The binder covers one face of the C-terminal helix of a DUF4468 domain-containing protein from Allomuricauda, a strip of hydrophobic side chains bordered by glutamates and lysines. All structures and outcomes described here come from computation, and none from experiment.

Target sequence: MKTWLTYTICVGFMGMINAQASNSVIEEKLPYYPNEINFTTEILGLGEDFVLDHWQQYILEHGGKSEILGYEKGDLQMVSKDVMLPPLDNETVTLNTLLFPNTSETGVNLSINVQKKDGTYLSNQGQDKVAAKKLEAWLLDFNRGLTSLEKQEVFNYVEQKAE

Starting binder, an 80-residue minibinder: MTRAEFLAFRARFEAGLRAKFGGQEKFIRRALTVADMQFEAGMEDDLREMADRLLNEPNAEEILYAYAKRVVDHARAAAQ

Backbone model:
């Protein structure tokens, strides 16, 4: 048995186990939304279609109605209206979502901005600072939930194949 | 591996699973189903490695998940 094969297997399993949610949300401006703050979380070890499907379902659970605006390879823009946003005490908002590959191509970035009912956007400053922190916690909860949900869906798939 | 060889392997694997995990019928059923899927997918190396690790290592839930995800991803790619 080659030493390389043993090392490769161990690295592969470590990478698989460590393909978990990031512990941060980045506040940034993106070219698609140059005047607004986007809240971006990096979701490691999961594909864009998997993340998109679960994000749309999560939005639907909050009353939101989603429309995909465009798609280039690796980049996707979506708008979701009538979303009852818990970080804003279930105020109804419009979410703009961007999904795109992370720099290392080891996962995807889920990036959102929030248009409030009065037409203004949630910022990370001033009187919005508390709500912005709650939004970041809410995004992290979604990110962490995907790892747990993926395990459950994998085993559900296996159970369905068991006659 | 041939189907006859797999069935003999599967019987030994099941006996090992019941010796180690007796009473955990859901876990045993999942492990055997993953083995069946690995056989049908031609993933013999994964099958033998998973069986060895489940019977000889701690952390069986995470080991089973790792191999289940590999064969499920394979099956999803073939279907779509």
């Amino acid at each position: 048995m080659k030493t390389w094969l043993t090392y490769t297997i161990c690295v592969g399993f470590m990478g698989m186990i460590n393909a978990q949610a990031s512990n941060s949300v980045i506040e940034e401006k993106l070219p698609y939304y140059p005047n607004e703050i986007n809240f971006t979380t990096e979701i490691l070890g999961l594909g864009e279609d998997f993340v998109l499907d679960h994000w749309q379902q999560y939005i639907l659970e909050h009353g939101g109605k989603s429309e995909i605006l465009g798609y280039e390879k690796g980049d996707l823009q979506m708008v979701s209206k009538d979303v009852m946003l818990p970080p804003l005490d279930n105020e109804t908002v419009t979410l703009n979502t961007l999904l795109f590959p992370n720099t290392s191509e080891t996962g995807v970035n889920l990036s959102i901005n929030v248009q409030k009912k009065d037409g203004t956007y949630l910022s990370n400053q001033g009187q919005d600072k508390v709500a912005a922190k709650k939004l970041e916690a809410w995004l992290l909860d979604f990110n962490r939930g995907l790892t747990s949900l993926e395990k459950q869906e994998v085993f559900n798939y296996v159970e369905q194949k068991a006659e | 591996m041939t189907r006859a060889e797999f069935l003999a392997f599967r019987a030994r694997f099941e006996a090992g699973l019941r010796a180690k995990f007796g009473g955990q019928e859901k876990f045993i059923r999942r492990a055997l189903t993953v083995a069946d899927m690995q056989f049908e997918a031609g993933m013999e190396d994964d099958l033998r490695e998973m069986a060895d690790r489940l019977l000889n290592e701690p952390n069986a839930e995470e080991i089973l998940y790792a191999y289940a995800k590999r064969v499920v991803d394979h099956a999803r790619a073939a279907a779509q």

At the start, T33, V34 and M37 of binder helix 2 gather around target V158, while R29 and R30 form salt bridges with target E159. Binder helix 4 lies along target V154, F155 and Y157, with salt bridges from its E62 and K69 to target K151 and E150, respectively. All substitutions are in the binder.

With Y65F, predicted affinity rises over the starting design. The helix 4 tyrosine rests against target E150, K151, V154 and F155. Phenylalanine keeps these neighbors and, as the binder shifts, also reaches target L44 and G45. Dropping the hydroxyl may let the ring fit closer to that segment. Y65F is carried forward.

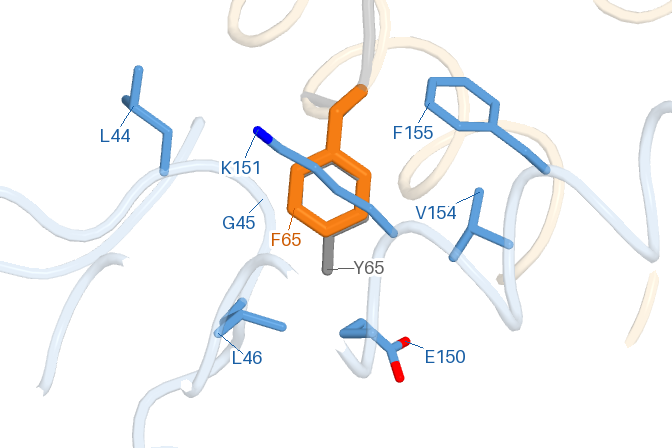
Y65F beside target L44, G45, V154 and F155, with the old side chain gray, the new one orange and target residues blue. Only one of the repeated predictions is pictured each time, with dashes for its possible hydrogen bonds; only those that persist from model to model count as bonds in the text.

N59E leaves the modelled interaction about as strong as in the best design so far. This loop asparagine only grazes target S22, and glutamate finds no lasting partner. Although the pose moves and binder K69 leaves target V154, the position seems to matter little. N59 stays.

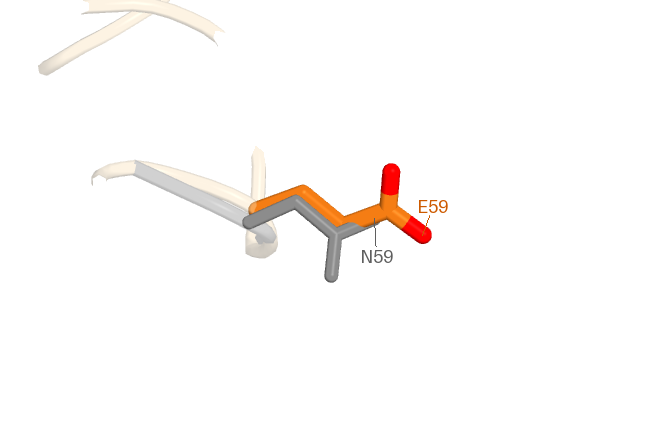
N59E, with no target residue near enough to be drawn.

The mutant E61V+V72A is far less likely to bind, by the model, and cannot be placed reliably. In helix 4, E61 only brushes target M14, K151 and F155, whereas V72 leans on target Y157. Alanine may leave that ring poorly covered, and valine favors helices less than glutamate does, but the two effects cannot be separated.

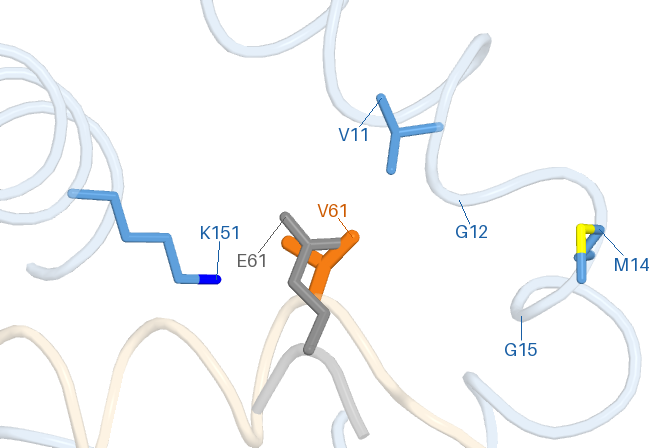
E61V near target M14, G15 and K151.

F65Q makes little difference to predicted affinity. In a shifted pose, glutamine holds target K151 and F155 but gives up phenylalanine's contacts with target L44, G45, E150 and V154. The contacts do not explain why this costs so little. A ring is apparently dispensable in this background, though F65 is retained.

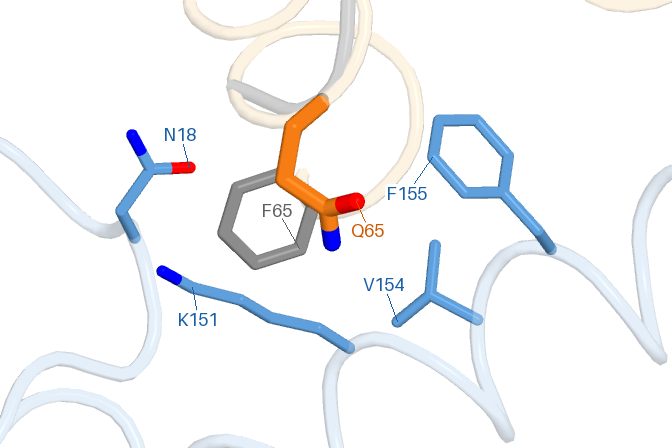
F65Q with target N18, K151, V154 and F155.

M37K+F65I is computed to be strongly unfavorable, and no dependable pose emerges. M37 lies against target Y157, V158 and K161, so lysine would bring a charge onto a hydrophobic patch and near another lysine. Isoleucine, branched close to the backbone, may fit poorly where F65 meets target V154 and F155. Either could be responsible.

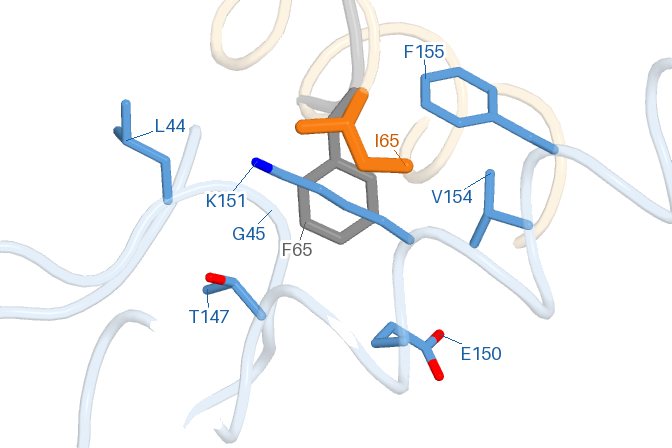
F65I, overlaid on the earlier pose, among target L44, K151, V154 and F155.

F65I+A68V also underperforms badly in silico, leaving the binder's placement uncertain. A68 sits in helix 4, just within reach of target V154, F155 and V158, where valine may be too bulky. Sharing F65I with the previous mutant makes isoleucine a suspect, but it is never tested alone.

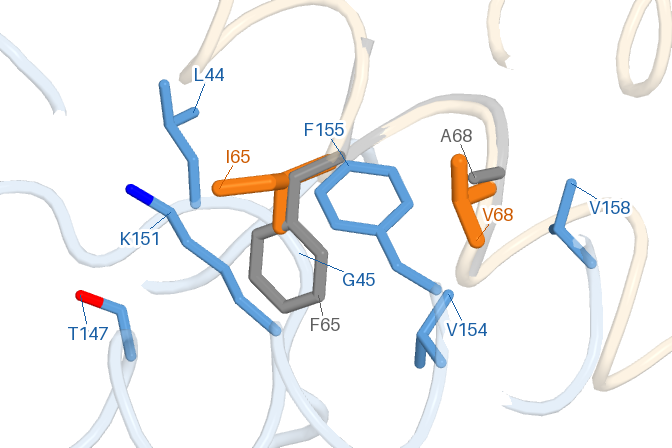
F65I+A68V, overlaid on the earlier pose, facing target V154, F155 and V158.

With A66L+V72F, the modelled interaction gets much stronger. In helix 4, A66 merely skims target G45 and T106, while leucine settles against G45. V72 meets only target Y157, while phenylalanine spans E153, V154 and Y157. Binder F65 also gains target L46. Both larger side chains plausibly bury more surface, though their shares are unknown. Y65F+A66L+V72F becomes the best design so far.

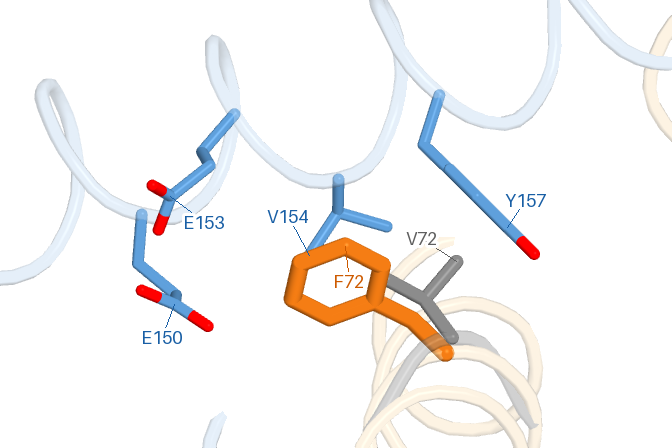
V72F against target E153, V154 and Y157.

Restoring tyrosine with F65Y makes predicted affinity fall sharply. The ring keeps target K151, V154 and F155 but loses G45, L46 and E150. Binder L66 also leaves target G45, E62 leaves target T106, and R53 in helix 3 loses its hydrogen bond to the backbone of target E105. The hydroxyl probably lacks room, which would loosen the binder's hold on both target loops.

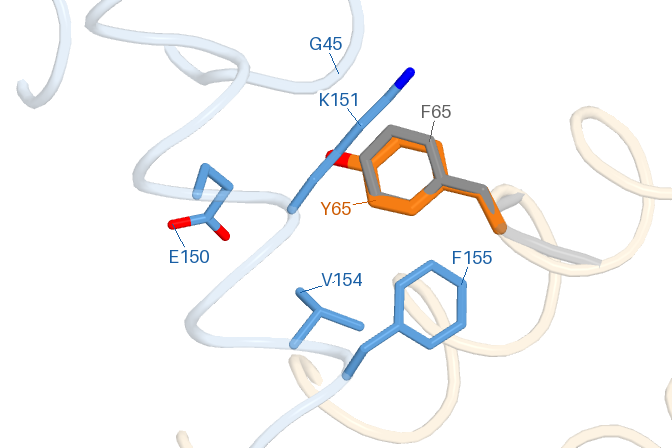
F65Y with target G45, E150, K151, V154 and F155.

E62Y is computed to be highly unfavorable. Glutamate, early in helix 4, touches target L44 and T106, whereas tyrosine keeps only L44. The binder shifts, and although its K69 gains target G45, F65 loses target L46 and R53 loses its bonds to the backbone of target S104 and E105. A rigid ring may be too large for this spot.

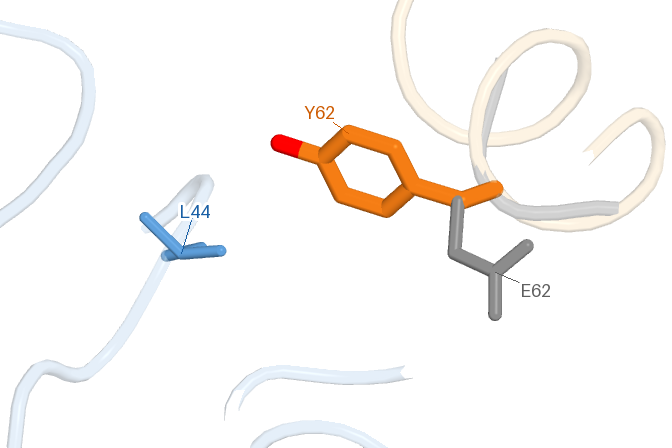
E62Y next to target L44.

By the model, F65Y+F72V is much less likely to bind. Tyrosine again loses target G45, L46 and E150, and valine holds target V154 and Y157 but falls short of E153. In the shifted pose, binder K69 gains a hydrogen bond to the backbone of target G45, while R53's backbone bonds and E62's contact with target L44 disappear. Since F65Y alone is so costly, valine's share is unclear.

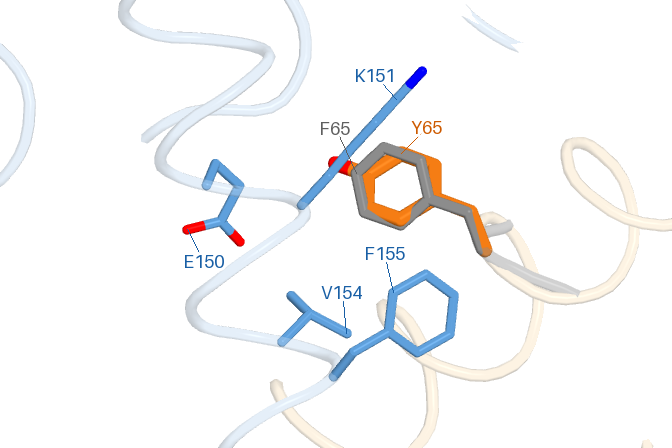
F65Y beside target K151, V154 and F155.

For F65W+A75F, the modelled interaction gets far weaker. Tryptophan keeps all of phenylalanine's neighbors and adds target L44, including a hydrogen bond to its backbone. Position 75, late in helix 4, touches target Y157 before and after, and binder L66 loses target G45. These contacts hardly explain so large a drop, though either bigger ring might cause crowding.

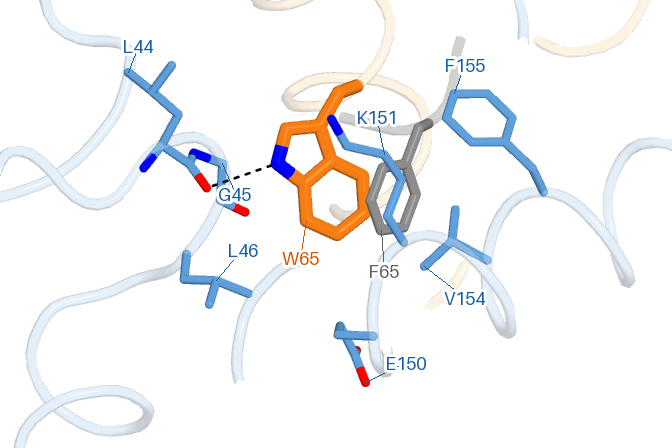
F65W among target L44, G45, L46, V154 and F155.

Predicted affinity falls steeply with L66Q. Leucine covers target G45, but glutamine makes no persistent contact. The pose changes, binder E62 leaves target L44, and R53 loses its bonds to target S104 and E105. Glycine leaves the backbone exposed, and a large nonpolar side chain seems better suited to lying against it than a polar one.

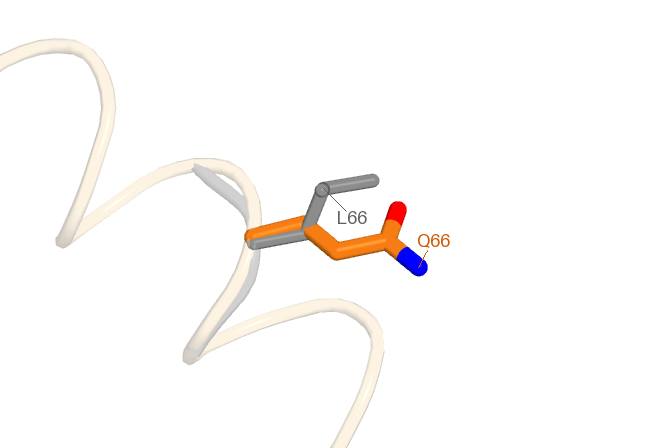
L66Q, with no target residue within drawing distance.

E57D performs about the same in silico as the best design so far. This loop glutamate is only fleetingly close to target S104, and the shorter aspartate keeps the charge without any stable contact. The position appears peripheral, and E57 stays.

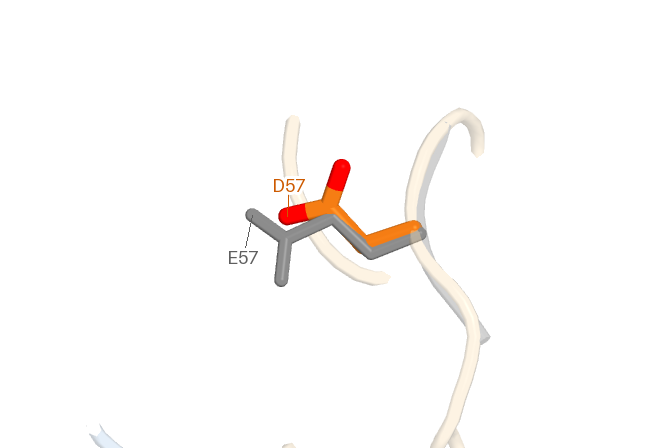
E57D, with no target residue close enough to appear.

F72W+A75L is computed to be unfavorable. Tryptophan meets the same target E153, V154 and Y157 as phenylalanine, while leucine touches Y157 less than alanine does. Binder R53 gains contact with target E105, but R76 loses its salt bridge to target E153. The added bulk may push this end of helix 4 outward, though neither substitution is isolated.

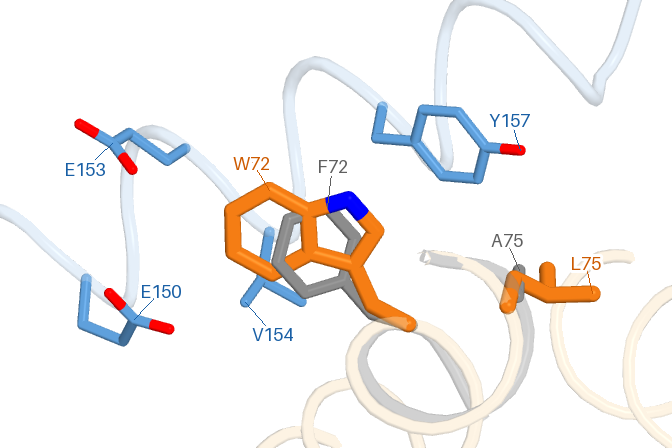
F72W+A75L facing target E153, V154 and Y157.

K69R underperforms by a wide margin in silico. The helix 4 lysine lies against target L46, F50, E150 and V154 and forms a salt bridge with E150. Arginine keeps the bridge, F50 and V154, but loses L46 and the close fit against E150. Binder D73 moves away from target E150, yet easing that repulsion does not rescue the mutant. Lysine's slimmer shape appears to matter as well as its charge.

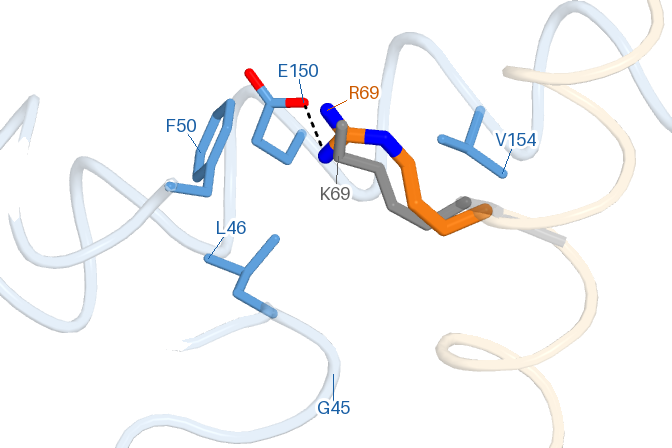
K69R among target L46, F50, E150 and V154.

The best design overall is Y65F+A66L+V72F, with a confidently modelled interface and a predicted affinity far above that of the start.

Final sequence: MTRAEFLAFRARFEAGLRAKFGGQEKFIRRALTVADMQFEAGMEDDLREMADRLLNEPNAEEILFLYAKRVFDHARAAAQ

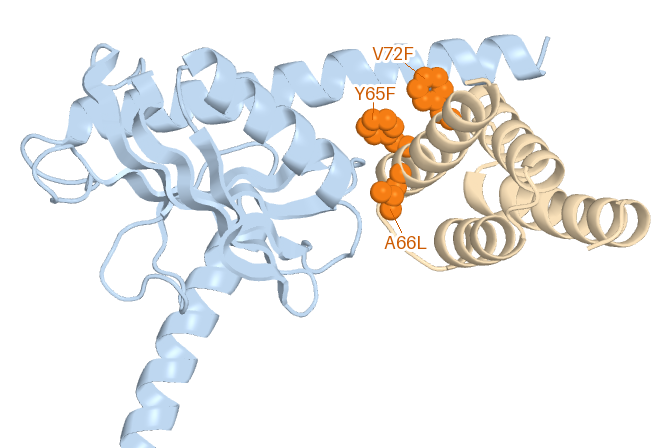
The final complex, target pale blue and binder pale orange, with side chains that differ from the start as orange spheres.

The predictions favor a binder that covers the target helix at V154, F155, Y157 and V158 while also holding the loops at G45–L46 and S104–T106. Binder helix 4 carries most of this, with phenylalanine at 65 between helix and loop, leucine at 66 over target G45, and lysine at 69 against target L46, F50 and E150. Phenylalanine is the preferred residue at 72, although its benefit is seen only together with L66. Binder E62 and R53 secure the S104–T106 loop, T33, V34 and M37 cover target V158, and R30 and R76 pair with target E159 and E153. Binder loop positions 57 and 59 tolerate the substitutions tried.

The model argues against tyrosine at binder 62 or 65, glutamine at 66 and arginine at 69. With less certainty, because they appear only in pairs, it also disfavors lysine at 37, valine at 61, isoleucine or tryptophan at 65, larger residues at 68 or 75, and alanine, valine or tryptophan at 72.